# Mutating an antibody Fv against a DNA ligase BRCT domain

The target was the BRCT domain of DNA ligase from Gloeothece citriformis.

Target sequence: ISSTPLAGKTVVITGTLPSLKRNEAQELIEKAGGKVTNSVSSKTDYLLVGEDAGSKLTKAQQLGISQLSEEQLLKMINPQE

Starting Fv: VH: QVQLVQSGAEVKKPGASVKVSCKASGYQSNELFGHWVRQAPGQGLEWMGYIIYFVNLTKYNEKFKGKATMTSDTSASTAYMELSSLRSDDTAVYYCARGAYSGRGGFTYWGQGTTVTVSS VL: DIVMTQSPSTLSASVGDRVTITCKASQSVGKELAWYQQKPGKAPKLLISDASRLASGVPSRFSGSGSGTEFTLTISSLQPDDFATYFCQQHYDSPETFGQGTKLEIK

The predicted pose of the binder on its target:
């Protein structure tokens, strides 16, 4: 893990991910150089979206914030997969 | 079906160390995290931390930093936890645990537990 | 650390009863809440994930509800096999934490 694909990026996690716990997803994001926050704002770079995402997804869509799936996050961390 | 099989019970004296193993059998391609949970006699469950298998990165509950060392051998499908400088209050059952795709973050798979007894 | 508080600590009930166990978190954990059943000498068994999602192979008499800081586990018609200790667990933040447990005794 010598690269930081999320360096300088702010991520909000919402909904239930297929396999990752929220704390696991947060660790992967942070090891990739990113920052996890609890609120969606115009400064949010990505929304990591799971099942049954609530108002955070709605707000992210209104603000045009890019979405990530669990699969996309895992590919960033281990691109050789 | 994933099955987690742990090493057998250990009896140790204070100051010694112990290394518990957890071997996975079966296949689940999307599982990255191996967790360890302890249960002292008559007590509840306490999360100790995890290892991320492919990169051997670890996250420890601060309570166990310096006490526990987690490693893995992915070619053998085995995770290890070493406890150092054992004290009597390290007496507990130690479980390995893993999630599953359909588990939504819950621990779907548990090892049978390894009892570590520390007595002088 | 997020403190998970279960109530009651011990619950006595008869076969056929409806029982409810409550789990409160010291701060919001969203739906990152699981319930486990543990029998003496055995590893915990996952019952409920994502606050309300029944795990595969778990009888439908078990159900979970709640979000944020308050969660419940309900057994709609208690069976003899349900005698056990039950734990809630949050995995929203590290360290992950468990409730202290609820021992369900069948009379």
């Amino acid at each position: 893990i010598s690269s930081t694909p999320l360096a300088g990026k702010t991520v909000v996690i919402t909904g239930t991910l297929p396999s990752l716990k929220r704390n696991e997803a947060q660790e992967l994001i942070e090891k990739a150089g990113g920052k996890v926050t609890n609120s969606v704002s115009s400064k949010t770079d990505y929304l990591l979206v799971g099942e049954d995402a609530g108002s955070k997804l709605t707000k992210a869509q209104q603000l045009g914030i890019s979405q990530l799936s669990e699969e996309q996050l895992l590919k960033m961390i281990n691109p050789q997969e | 079906q994933v099955q987690l099989v742990q090493s057998g019970a250990e009896v140790k004296k204070p100051g010694a160390s112990v290394k518990v193993s957890c071997k996975a059998s079966g296949y689940q391609s999307n599982e990255l995290f191996g967790h360890w949970v302890r249960q002292a006699p008559g007590q509840g469950l306490e999360w100790m931390g995890y290892i991320i298998y492919f990169v051997n990165l670890t996250k420890y509950n601060e309570k166990f930093k310096g006490k526990a060392t987690m490693t893995s051998d992915t070619s053998a499908s085995t995770a290890y936890m070493e406890l150092s400088s054992l004290r009597s209050d390290d007496t507990a059952v130690y479980y390995c645990a893993r999630g599953a795709y359909s588990g939504r973050g819950g621990f779907t798979y548990w090892g049978q537990g390894t009892t570590v007894t520390v007595s002088s | 650390d997020i403190v998970m508080t279960q109530s009651p600590s011990t619950l006595s009930a008869s076969v056929g009863d409806r029982v409810t166990i409550t789990c409160k978190a010291s701060q919001s954990v969203g739906k990152e809440l699981a319930w486990y059943q543990q029998k003496p000498g055995k590893a915990p068994k996952l019952l409920i994930s994502d606050a309300s999602r029944l795990a595969s192979g778990v009888p439908s008499r078990f159900s979970g509800s709640g979000s944020g800081t308050e969660f419940t586990l309900t057994i709609s018609s208690l069976q003899p096999d349900d005698f056990a200790t039950y734990f809630c667990q949050q995995h929203y933040d590290s360290p992950e934490t468990f409730g202290q447990g609820t021992k369900l005794e069948i009379k």

All structures and binding outcomes here were computed, and none was measured.

## Around the third CDRs

Design 1 changed H:Ala100 to Leu and L:Tyr92 to Trp (H: and L: mark the heavy and light chains, target residues have no prefix, and each chain is numbered sequentially). The starting Fv had no reliable pose, so neither residue had assignable contacts. The predicted effect on binding was a reduction. The variant could not be placed reliably either, leaving the result unexplained.

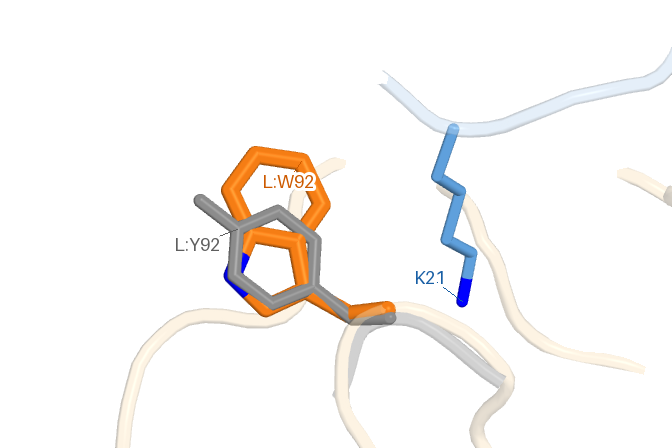
L:Tyr92 to Trp near Lys21, with the old binder laid onto the new pose (old side chain gray, new orange, target residues blue). Only one of the repeated predictions is pictured each time, with dashes for its possible hydrogen bonds; the discussion ignores those that don't recur across predictions.

Design 2 changed L:His91 to Asp and L:Ser94 to Thr, in a CDR-L3 with no defined contacts. This variant was a keeper, predicted to bind better, and became the parent sequence. A definite pose emerged: L:Asp91 lay against Lys21, formed a salt bridge with it and made a backbone hydrogen bond to Asn23, while L:Thr94 rested on Asn23. These contacts may have anchored the loop, but neither mutation was tested alone.

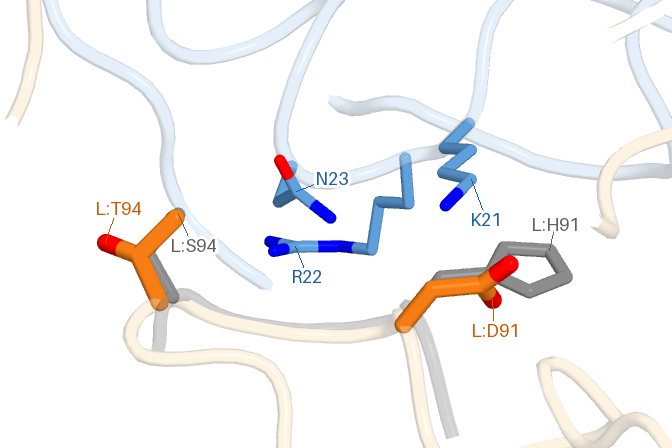
L:His91 to Asp and L:Ser94 to Thr, with Lys21, Arg22 and Asn23.

Design 3 changed H:Glu31 to Asn, at a CDR-H1 position with no persistent target contact. The variant was predicted to bind far worse than the parent sequence. Its pose became uncertain, a loss that direct contacts did not explain.

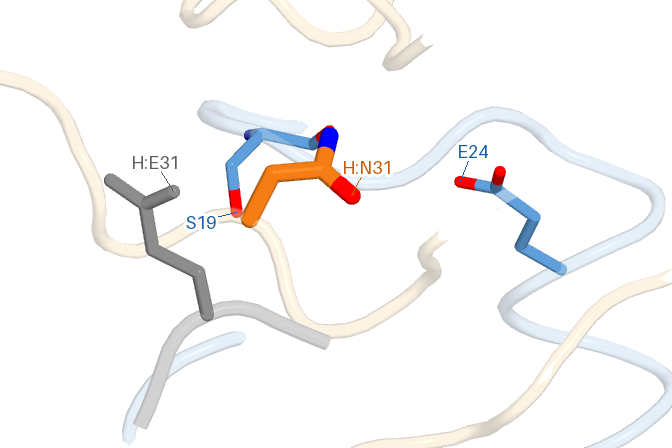
H:Glu31 to Asn, with Ser19 and Glu24.

Design 4 changed H:Ala100 to Asn in CDR-H3, where alanine only grazed Pro18 and Ser19. The modelled complex bound less tightly than that of the parent sequence, and had no dependable pose. Perhaps the loop had little room for a larger side chain.

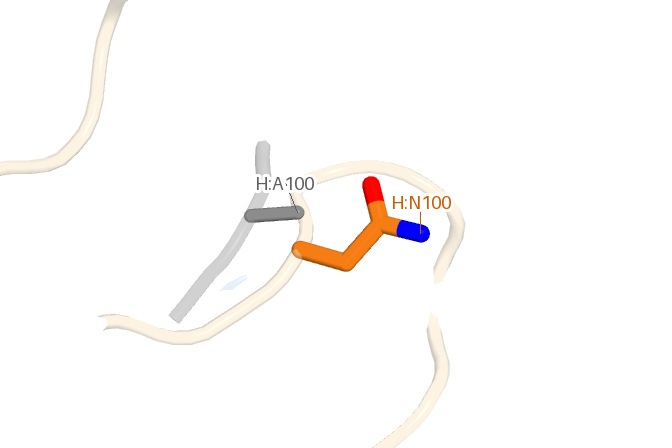
H:Ala100 to Asn, with no target residue close enough to draw.

Design 5 changed L:Asp91 to Leu and L:Tyr92 to Leu. The aspartate had paired with Lys21; the tyrosine had leaned on Arg22 and hydrogen-bonded to Asn38 and, backbone to backbone, to Asn23. The computed effect on binding was a large reduction. No reliable pose remained, and the cost could not be divided between the mutations.

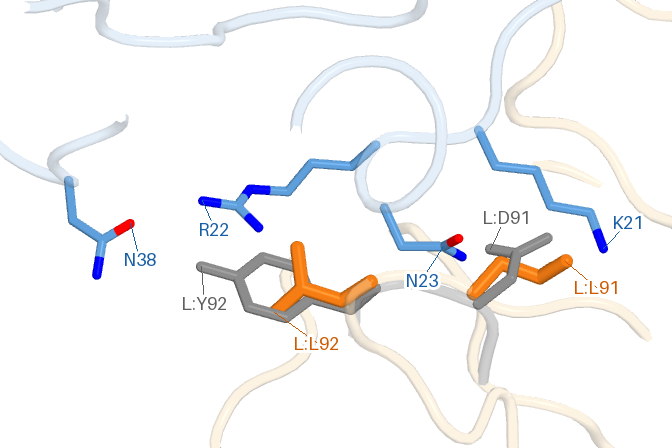
L:Asp91 to Leu and L:Tyr92 to Leu, laid onto the earlier pose, with Lys21, Arg22, Asn23 and Asn38.

## The target loop around Thr16 and Pro18

Design 6 changed L:Asp50 to Leu in CDR-L2, where aspartate touched and hydrogen-bonded to Thr16. This variant was dropped, with far worse predicted binding. It could not be placed with confidence, plausibly because leucine, though similar in size, offered the threonine no hydrogen-bonding side chain.

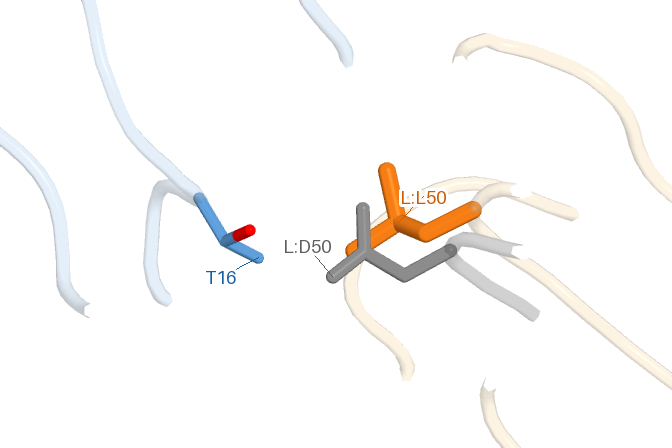
L:Asp50 to Leu, with Thr16.

Design 7 changed H:Ala100 to Arg and H:Arg104 to Pro. While the alanine only brushed the target, H:Arg104 had contacted Thr16, Pro18 and Glu51, with a salt bridge to Glu51 and hydrogen bonds to the backbones of the other two. Predicted binding came out far worse, and the pose was unresolved. Crowding at H:100 or proline's constrained backbone at H:104 could have been responsible.

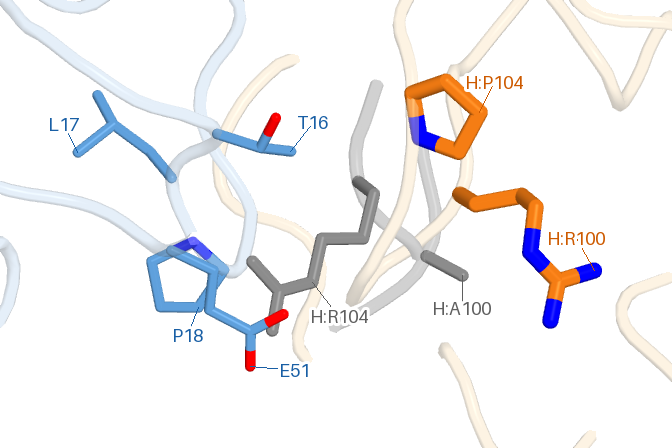
H:Ala100 to Arg and H:Arg104 to Pro, with Thr16, Leu17, Pro18 and Glu51.

Design 8 changed H:Ser102 to Gly and H:Arg104 to Asn. Both old residues had bonded backbone to backbone with Pro18. The modelled complex bound more tightly, and this became the parent sequence. Both Pro18 bonds survived, and H:Asn104 touched Thr16 and hydrogen-bonded to the Leu17 backbone. H:Gly105 gained a backbone bond with Ser19, while L:Arg53 met Thr16 and took over the salt bridge to Glu51. Together, the smaller residues may have let the two loops fit more closely.

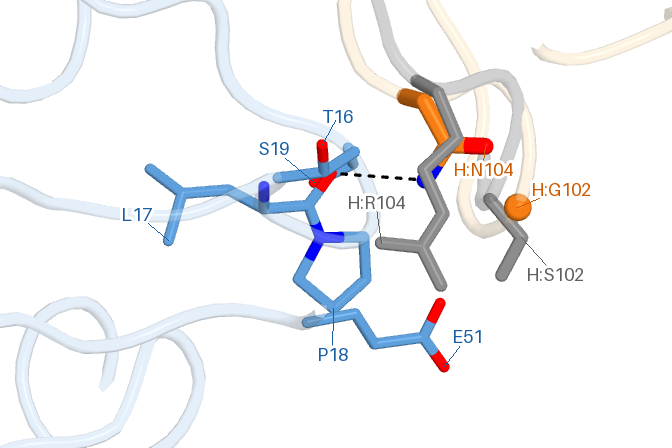
H:Ser102 to Gly and H:Arg104 to Asn, with Thr16 through Ser19 and Glu51.

Design 9 changed H:Asn104 to Pro and L:Tyr92 to Leu, replacing residues that met Thr16 through Pro18 and Arg22, respectively. Judged against the parent sequence, the predicted effect was a large loss of binding. No trustworthy pose was found; losing either a backbone hydrogen bond or the aromatic ring could have contributed.

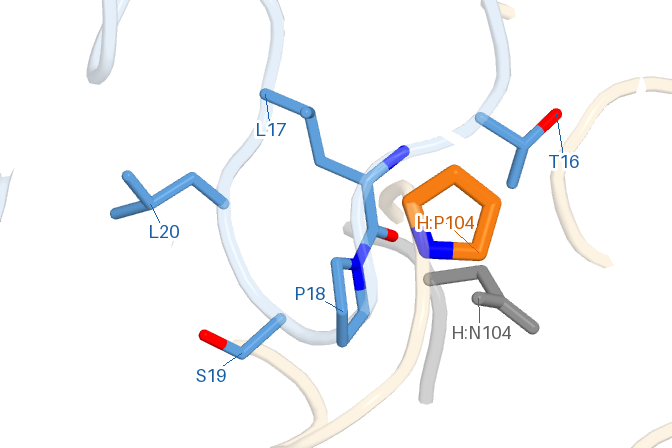
H:Asn104 to Pro, laid onto the earlier pose, with Thr16 through Leu20.

## The target helices and the turn into them

Design 10 changed H:Leu57 to Phe in CDR-H2, where leucine lay against Lys31. The variant was predicted to bind better and was kept as the parent sequence. Phenylalanine covered both Glu27 and Lys31, and H:Tyr50 gained a hydrogen bond to Glu27. Charged side chains have hydrocarbon stems, and the broad ring probably spanned these two, a helical turn apart.

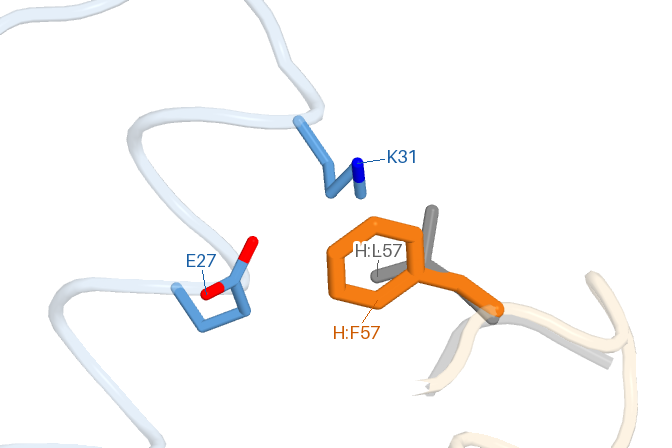
H:Leu57 to Phe, with Glu27 and Lys31.

Design 11 changed L:Asp91 to Ile, replacing a salt-bridge partner of Lys21. In the prediction it bound better, and it became the parent sequence. Isoleucine retained the Lys21 packing and the backbone bond to Asn23. Arg22 gained a salt bridge with L:Glu32 and a backbone hydrogen bond from L:Tyr92, and H:Ile52 met Leu28. Lost were the packing of H:His35 on Lys21 and L:Thr94 on Asn23, and a hydrogen bond from L:Arg53 to Thr16. With L:Glu96 also pairing with Lys21, the charge at L:91 was apparently dispensable.

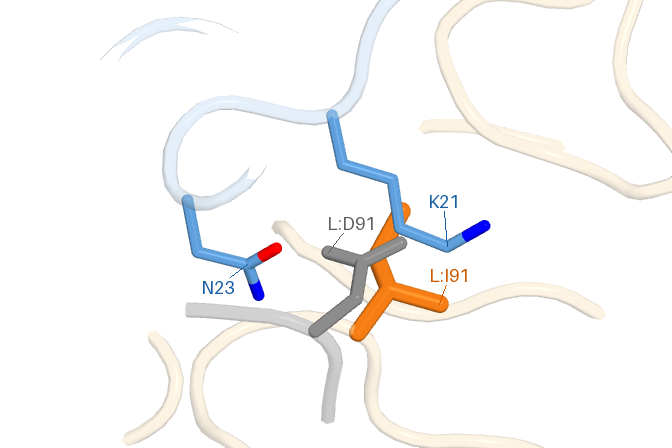
L:Asp91 to Ile, with Lys21 and Asn23.

Design 12 changed H:Gly105 to Asp, where the glycine backbone hydrogen-bonded to Ser19 and Lys21. The computed complex bound far less tightly and lacked a settled pose. Such a close backbone approach probably left no space for a charged side chain.

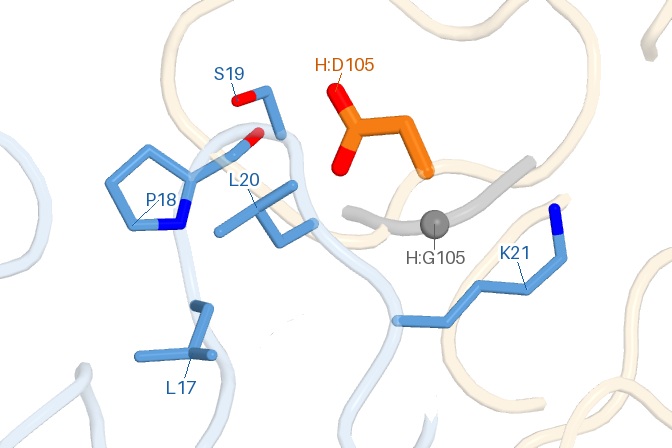
H:Gly105 to Asp, laid onto the earlier pose, with Leu17 through Lys21.

Design 13 changed H:Phe54 to Met in CDR-H2, where the ring rested on Ile77. The expected effect on binding was a reduction. Methionine only skimmed Asn78, and H:Leu32 lost contact with Leu74. The flexible chain seemed to cover this hydrophobic patch less well than the ring.

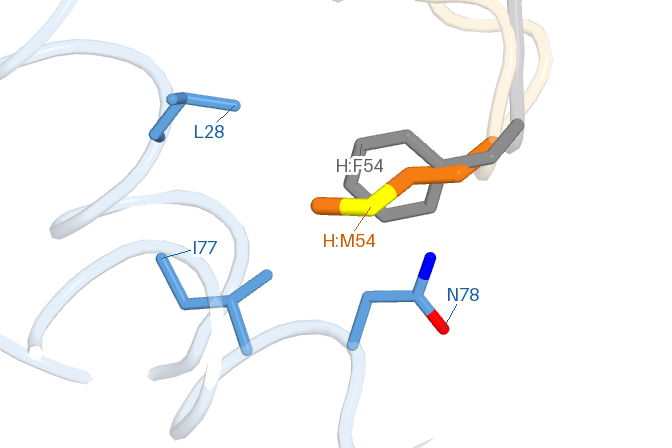
H:Phe54 to Met, with Leu28, Ile77 and Asn78.

## Along the stretch from Thr16 to Leu28

Design 14 changed H:Asn104 to Pro alone, at the contact with Thr16, Leu17 and Pro18. The variant was discarded, predicted to bind far worse. Its pose was undefined, as in both earlier designs containing this proline. Unlike arginine and asparagine, proline has no backbone NH to donate to the Pro18 carbonyl, a likely reason.

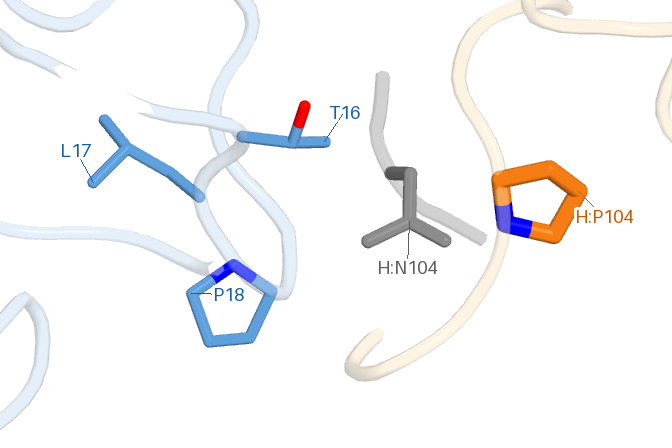
H:Asn104 to Pro, with Thr16, Leu17 and Pro18.

Design 15 changed H:Phe33 to Leu in CDR-H1, where the ring sat against Leu20, Glu24 and Leu28. Modelled binding was far worse. Leucine reached only Glu24, and L:Glu32 and L:Tyr92 stopped packing against Arg22. Hydrophobicity alone apparently could not replace the ring's reach.

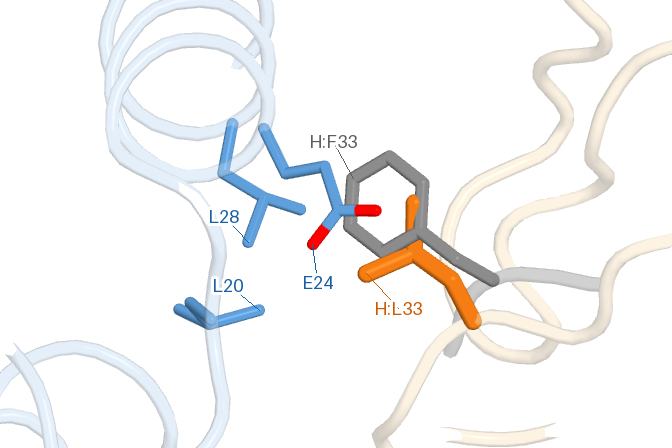
H:Phe33 to Leu, with Leu20, Glu24 and Leu28.

Design 16 changed L:Glu96 to Tyr in CDR-L3. The glutamate had packed and formed a salt bridge with Lys21, but sat near the like charge of Glu24. The complex was predicted to bind far less tightly. Tyrosine hydrogen-bonded to Glu24 and the pose shifted: H:Tyr50 met Glu24, H:Val55 met Ile77 and H:Phe57 met Leu28, while H:Leu32 and H:Phe33 left Leu28 and H:His35 lost its hydrogen bond to Glu24. Pairing with Lys21 probably mattered more than relieving the repulsion.

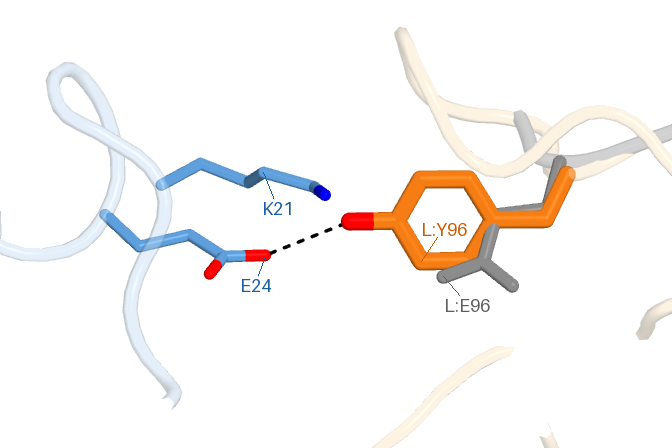
L:Glu96 to Tyr, with Lys21 and Glu24, the old binder laid onto the new pose.

## The whole interface

Design 11 was the best overall, with a confidently modelled interface and far better predicted binding than the start. It carried H:Leu57 to Phe, H:Ser102 to Gly, H:Arg104 to Asn, L:His91 to Ile and L:Ser94 to Thr.

Final Fv: VH: QVQLVQSGAEVKKPGASVKVSCKASGYQSNELFGHWVRQAPGQGLEWMGYIIYFVNFTKYNEKFKGKATMTSDTSASTAYMELSSLRSDDTAVYYCARGAYGGNGGFTYWGQGTTVTVSS VL: DIVMTQSPSTLSASVGDRVTITCKASQSVGKELAWYQQKPGKAPKLLISDASRLASGVPSRFSGSGSGTEFTLTISSLQPDDFATYFCQQIYDTPETFGQGTKLEIK

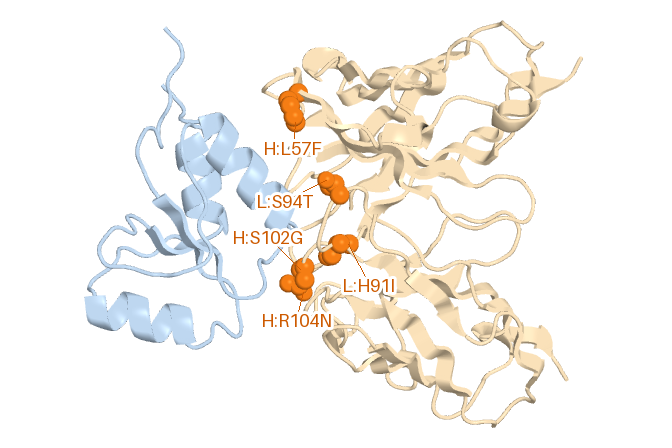
The final complex, with the target pale blue, the binder pale orange and side chains differing from the start as orange spheres.

Along Thr16 to Lys21, the predictions favored backbone hydrogen bonding from a compact CDR-H3, with glycines at H:102, H:103 and H:105 and asparagine at H:104, supported by L:Asp50 at Thr16 and L:Arg53 at Glu51 and Asp52. On the helices they favored aromatic rings: H:Phe33 at Leu28 and nearby Leu20, H:Phe54 at Ile77, and H:Phe57 across Glu27 and Lys31. Lys21 was best served by an acid at L:96 and isoleucine at L:91, with L:Glu32 and L:Tyr92 engaging Arg22.

The predictions argued against proline at H:104, larger residues at H:100 or H:105, swapping the rings at H:33 or H:54 for aliphatic chains, and removing the acids at L:50, L:96 or even H:31, which had no steady partner on the target.